Client: The target is a surface-adhesin protein E-like domain-containing protein from Variovorax sp. Its site combines strands, helices and loops.

Target sequence: MQISYRASTCLFLLCGALTAQAGWFTVAGIAGDDRGDYVQVDPVTLRFDGALRWLDVRVSRAAERTSTEGVRFRSFQGVAEVDCSASTARYVSATFHAEPHFAGAPIARFDYPRDRVRPMAFRQIEGNVSARVVRAACAVEPPGSDPTPSGEGPVGPDRGSAR

Starting minibinder: MKLEKKIREFLIALLEYYFIDLFKSLKKSGKGGVVNFSELSDKLNDEEFKEFFKEAMKIYEKAQKKGDYEEAYKEFKELFKKYEKK

Computed backbone of the complex, before any changes:
Amino acid sequence: MQISYRASTCLFLLCGALTAQAGWFTVAGIAGDDRGDYVQVDPVTLRFDGALRWLDVRVSRAAERTSTEGVRFRSFQGVAEVDCSASTARYVSATFHAEPHFAGAPIARFDYPRDRVRPMAFRQIEGNVSARVVRAACAVEPPGSDPTPSGEGPVGPDRGSAR
Amino acid sequence: MKLEKKIREFLIALLEYYFIDLFKSLKKSGKGGVVNFSELSDKLNDEEFKEFFKEAMKIYEKAQKKGDYEEAYKEFKELFKKYEKK
């Protein structure tokens, strides 16, 4: 008499392929460029709370860099928090990789509280990318808020304050 | 995949901010008219919009590196016509 292990489990462990719904859009550089820096955002992750916005951002670097925490990395993915009242952005968290293109296992992960700001600066990447991402995130009306008068391009000084 | 309205608004705002400087420097040509990203976006399904965004950003990146905004405008106008005819 044989007894085989007829394991009928592991049915729900393969939904990883459907996570391809992450929609990385390249906003600087060329995606997959081993020799260049590139920046991507995932607008599917865009969230709102008053003057705050959050979205996932990732950066692949042309060469190894060292983070403030001493991590030697080639790429990272983080959650950016945009403050539309200040027109600034910071990382809330970041996950670092030793390889470009976010490949391989993470080698470090950090959370950044507000008393230890890590600016979303994209240093040494041309095109004012941080400012453009901030402005775009702040141009979107939060769900459920009343529409403000549209900026027909020209905008009065009432945009320059805590809006 | 799905590009909900807020996602499209964000991406359109990005395109507008990237291309504002191009259009300002080329407005003197007079012909070319206004580029309406929102109107084009309404005509595109999600996959068409993703491809349009990717191609537009490639044109911008080339223009930024070379400083050749007249060529970038021509390429962009051809790109816009390609997708407008869909």

How do they meet?

Consultant: Binder helix 1 lies across target Phe25, Pro43 and Ala136, while helix 3 meets target Phe25, Val27 and Gly29. Every structure and binding verdict here is computed, not measured. Each variant alters the parent sequence, meaning the best binder so far, and is compared with it.

Client: What does leucine 11 to serine do?

Consultant: The modelled interface deteriorates sharply. Leu11 rests against target Phe25 and Pro43, a nonpolar patch that small, polar serine probably suits poorly. No reliable pose emerges.

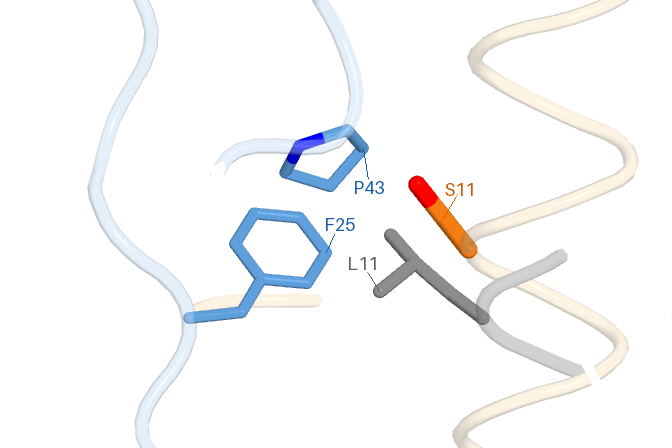
Leucine 11 to serine beside target Phe25 and Pro43, with the old side chain gray, the new orange and target residues blue. Each close-up shows one of several predicted models, with close polar atoms joined by dashes; the text follows the consensus of the predictions, so the two can differ.

Client: And lysine 6 to serine, tyrosine 18 to valine and phenylalanine 76 to methionine?

Consultant: A large predicted loss. Position 18 trades target Arg132 and a hydrogen bond to the Val27 backbone for Phe25. The pose shifts, Ser6 meets target Phe48 and Pro143, and position 76 stays outside the interface. No single substitution can be blamed.

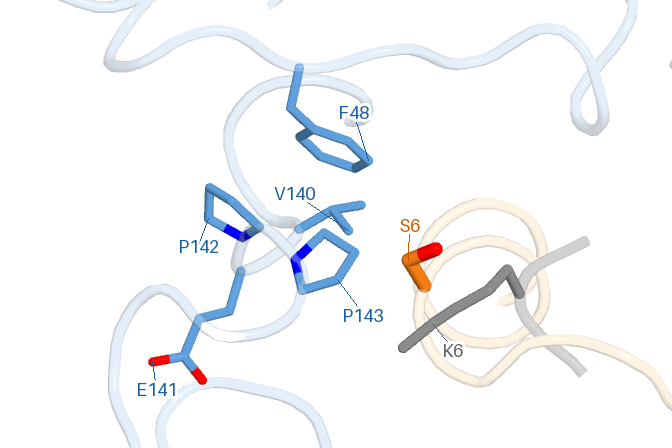
Lysine 6 to serine, with target Phe48, Val140 and Pro143.

Client: What about leucine 14 to alanine?

Consultant: It is predicted to weaken binding greatly. Leu14 touches target Val133 and Ala136, whereas the variant cannot be placed confidently. A lone methyl group probably leaves too much space unfilled.

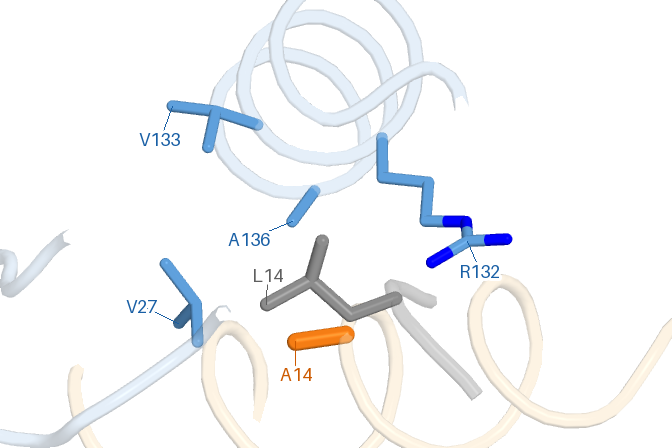
Leucine 14 to alanine, near target Val133 and Ala136.

Client: And leucine 14 to valine?

Consultant: The modelled interface improves, so Val14 enters the parent sequence. It contacts target Val27 instead of Val133 and Ala136, while binder Glu9 gains a hydrogen bond to the target's Glu141 backbone. Branched valine may supply bulk that alanine lacks while fitting more comfortably than leucine.

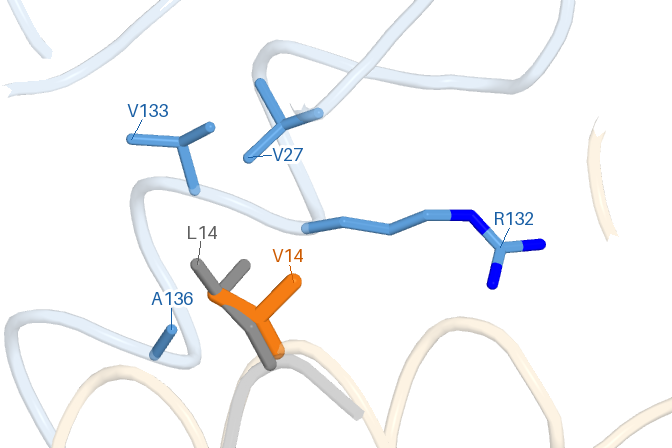
Leucine 14 to valine, with target Val27, Val133 and Ala136.

Client: How does phenylalanine 10 to valine fare?

Consultant: The predicted effect is strongly negative. Phe10 nestles among target Val41, Pro43, Leu46, Leu55, Ala136, Ala137 and Val140. Valine presumably cannot span this hydrophobic pocket, and the variant has no dependable pose.

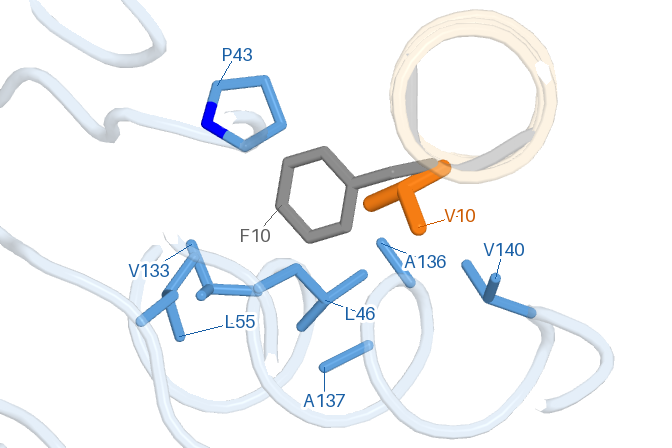
Phenylalanine 10 to valine, overlaid on the parent pose, with target Pro43, Leu55 and Ala136.

Client: What about aspartate 21 to tryptophan with tyrosine 60 to glutamate?

Consultant: The modelled interface deteriorates markedly. Position 21 exchanges its salt bridge to target Arg132 for contact with Gly127 and Asn128. Binder Glu60 now pairs with that arginine, but binder Tyr18 loses its hydrogen bond. The new contacts apparently fail to compensate.

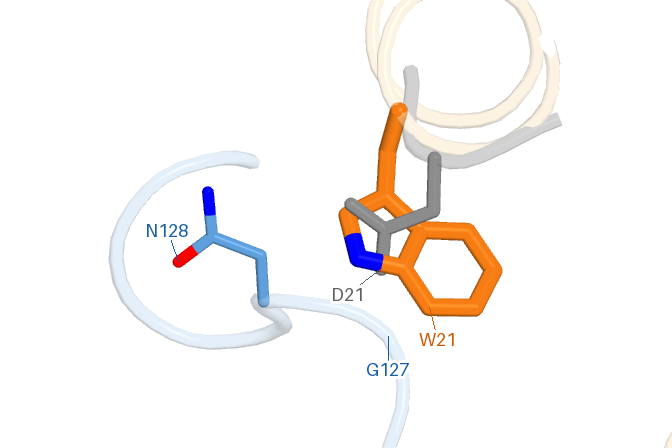
Aspartate 21 to tryptophan near target Gly127 and Asn128, with the old binder overlaid on the new pose.

Client: Leucine 3 to tyrosine with isoleucine 7 to tyrosine?

Consultant: Together they bring a large predicted loss. Position 3 loses its faint touch on target Phe25, while Tyr7 still meets target Pro43 and Val44. Binder Met1 and Glu9 also lose interactions, so the bulkier rings may disturb this end of the binder.

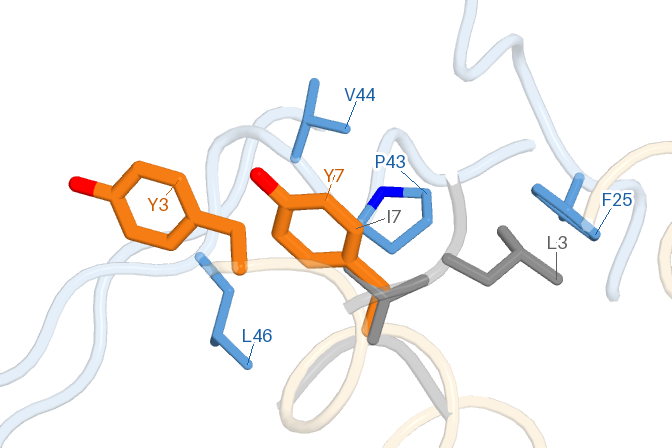
Leucine 3 to tyrosine and isoleucine 7 to tyrosine, with target Phe25, Pro43 and Val44.

Client: Glutamate 9 to lysine, isoleucine 12 to valine and glutamine 64 to asparagine?

Consultant: The predicted effect is neutral, and the parent sequence stays. Lys9 keeps contact with target Val140 but lacks the hydrogen bond to Glu141, suggesting that bond is dispensable. Positions 12 and 64 have little or no target contact either way.

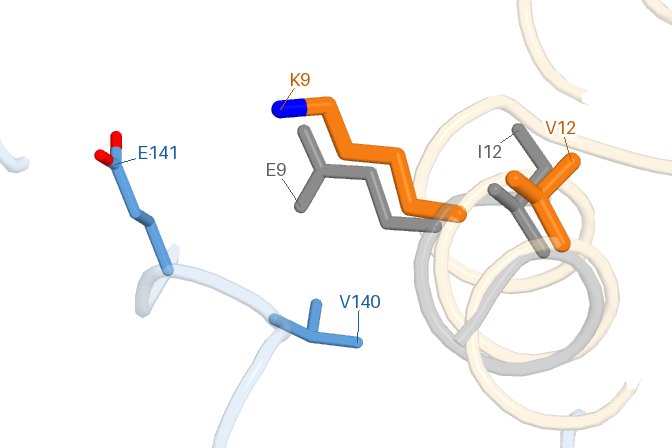
Glutamate 9 to lysine and isoleucine 12 to valine, with target Val140 and Glu141.

Client: What of tyrosine 18 to valine with lysine 50 to glutamine?

Consultant: This pair is predicted to strengthen binding, and both carry forward. Val18 gives up the hydrogen bond to target Val27 but stays against Arg132, which binder Val14 and Tyr17 now also touch. Gln50 retains target Phe25. Val18 also appears in an earlier losing variant, so its effect may depend on the surrounding sequence.

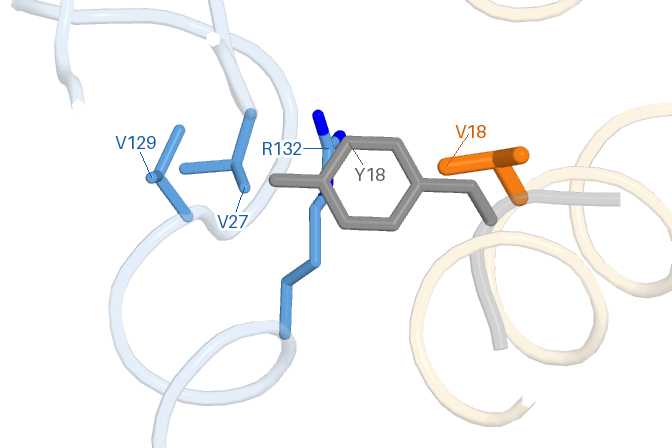
Tyrosine 18 to valine, near target Val27 and Arg132.

Client: Aspartate 21 to glutamate, lysine 58 to glutamate and glutamate 61 to alanine?

Consultant: A predicted gain, and all three join the parent sequence. Ala61 keeps contact with target Gly29 and Ile30 but sheds a hydrogen bond to Gly29 and a salt bridge to Arg132. Binder Glu21 grazes target Asn128, which binder Tyr17 now contacts, and position 58 remains off the interface. These contacts do not clearly explain the gain.

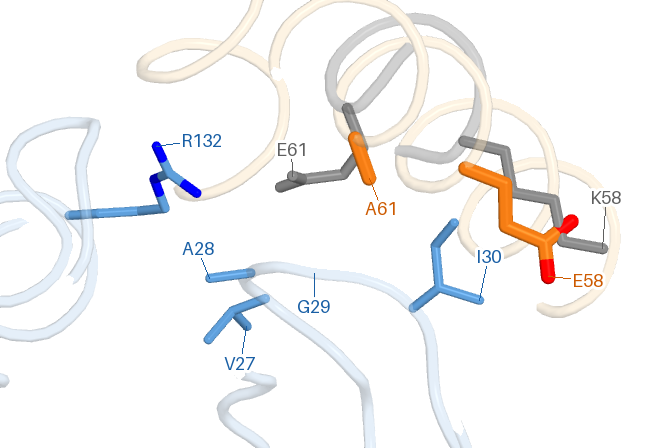
Glutamate 61 to alanine and lysine 58 to glutamate, with target Gly29, Ile30 and Arg132.

Client: How about alanine 13 to serine?

Consultant: The modelled interface is essentially unchanged, so alanine stays. Both side chains sit against target Ala136, probably because both are small.

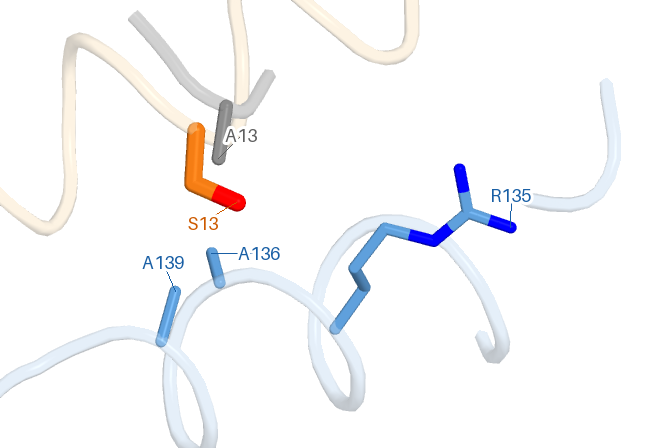
Alanine 13 to serine, beside target Ala136.

Client: And alanine 13 to serine with tyrosine 17 to aspartate?

Consultant: There is no clear predicted change, and neither is kept. Tyr17 lies against target Asn128, Ala131, Arg132 and Arg135. Asp17 instead forms a salt bridge with target Arg135, which may offset the lost ring. Ser13 still meets target Ala136.

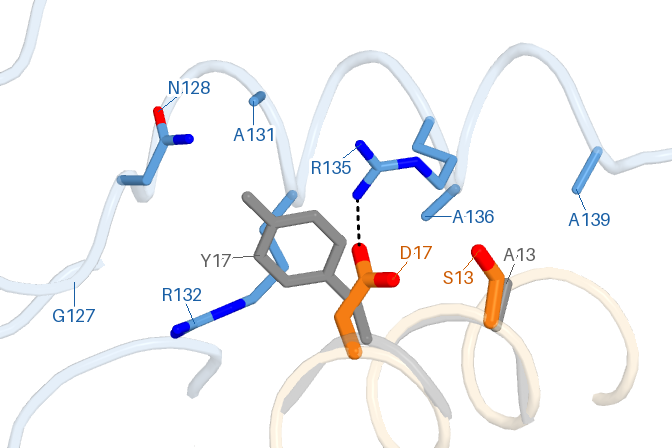
Alanine 13 to serine and tyrosine 17 to aspartate, with target Arg132, Arg135 and Ala136.

Client: Glutamine 64 to asparagine alone?

Consultant: Predicted binding holds about level, and glutamine stays. The shorter amide loses a hydrogen bond to the target's Glu126 backbone, which apparently contributes little.

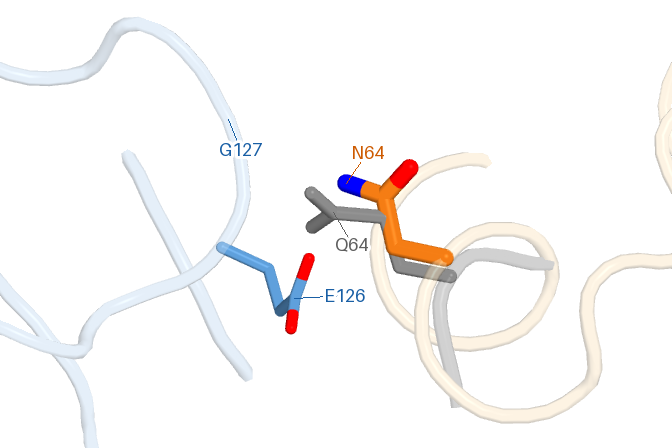
Glutamine 64 to asparagine, near target Glu126 and Gly127.

Client: What if alanine 13 to serine, tyrosine 17 to aspartate and glutamine 64 to asparagine come together?

Consultant: The predicted effect is again neutral, leaving the parent sequence in place. Ser13 touches target Ala136, and Asp17 pairs with target Arg135. Position 64 loses its hydrogen bond, while binder Tyr60 gains one to target Arg132.

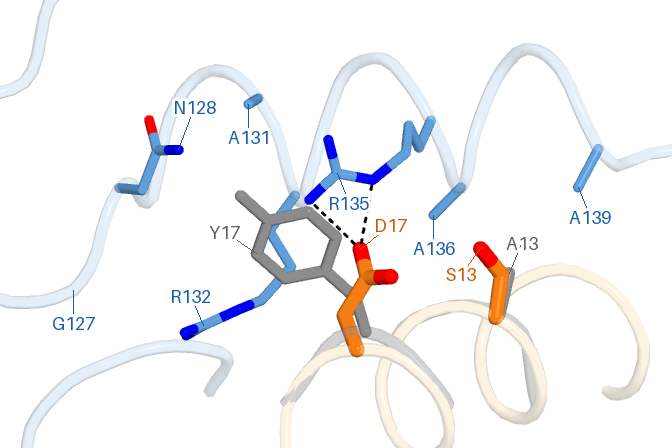
Tyrosine 17 to aspartate and alanine 13 to serine, near target Arg135 and Ala136.

Client: And just tyrosine 17 to aspartate with glutamine 64 to asparagine?

Consultant: The modelled interface deteriorates severely. The binder adopts a different pose, with Asp17 bridging target Arg132 and Arg135, and position 64 leaving target Glu126 to brush Arg6. Only the absence of Ser13 separates this from the previous variant, and the contacts do not explain why that matters so much.

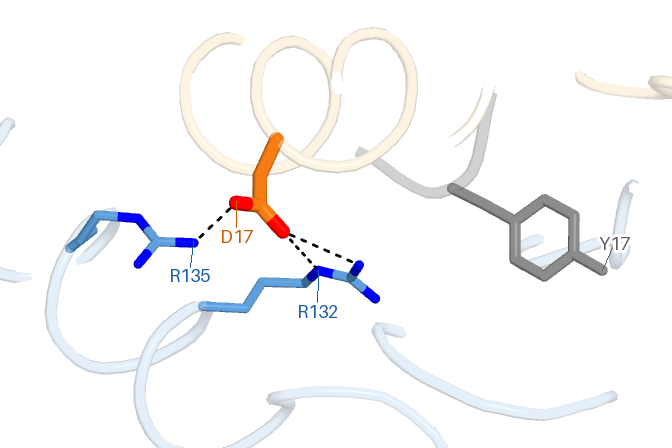
Tyrosine 17 to aspartate beside target Arg132 and Arg135, with the old binder overlaid on the new pose.

Client: Phenylalanine 10 to leucine, glutamate 21 to asparagine and glutamine 50 to valine?

Consultant: A large predicted loss. The pose shifts, and Leu10 keeps target Pro43, Leu55 and Ala136 but misses Val41, Ala137 and Val140. Binder Asn21 makes no lasting contact, and Val50 retains target Phe25. An underfilled pocket would agree with the result for binder Val10, though this variant does not isolate it.

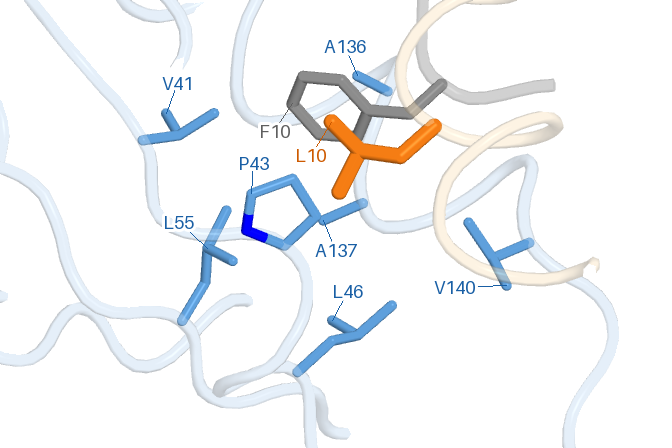
Phenylalanine 10 to leucine, among target Val41, Pro43, Leu55 and Val140.

Client: Which design is best overall?

Consultant: The one carrying Val14, Val18, Glu21, Gln50, Glu58 and Ala61. Its interface is confidently modelled, with a large predicted gain over the start.

Its sequence: MKLEKKIREFLIAVLEYVFIELFKSLKKSGKGGVVNFSELSDKLNDEEFQEFFKEAMEIYAKAQKKGDYEEAYKEFKELFKKYEKK

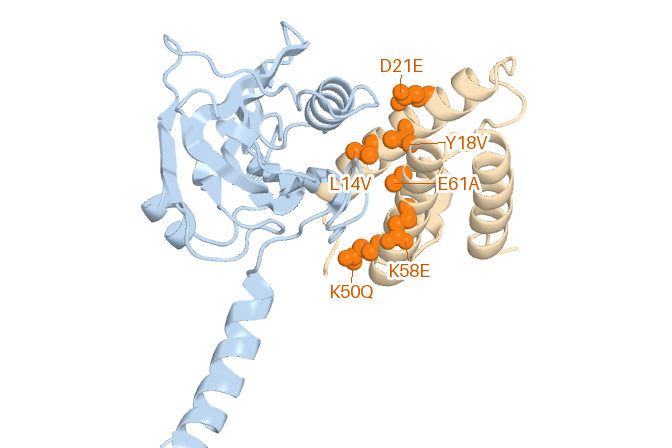
The final complex, with the target pale blue, the binder pale orange and side chains that differ from the start as orange spheres.

Client: What does this target want from a binder?

Consultant: The predictions favor a hydrophobic face on helix 1: a large aromatic at position 10 for the pocket around target Leu55, leucine at 11 against target Phe25, and valine at 14 against target Val27. Binder Ile7, a small residue at 13, Tyr17 and Val18 extend that face. On helix 3, Gln50, Phe53, Met57 and Ala61 cover the target from Phe25 to Ile30, though their individual contributions are untested.

Hydrogen bonds from positions 9 and 64 appear optional, and aspartate at 17 is tolerated only alongside Ser13 in these variants. The predictions argue against shrinking position 10, putting serine at 11 or alanine at 14, placing tyrosines at both 3 and 7, and counting on extra salt bridges to replace close nonpolar packing.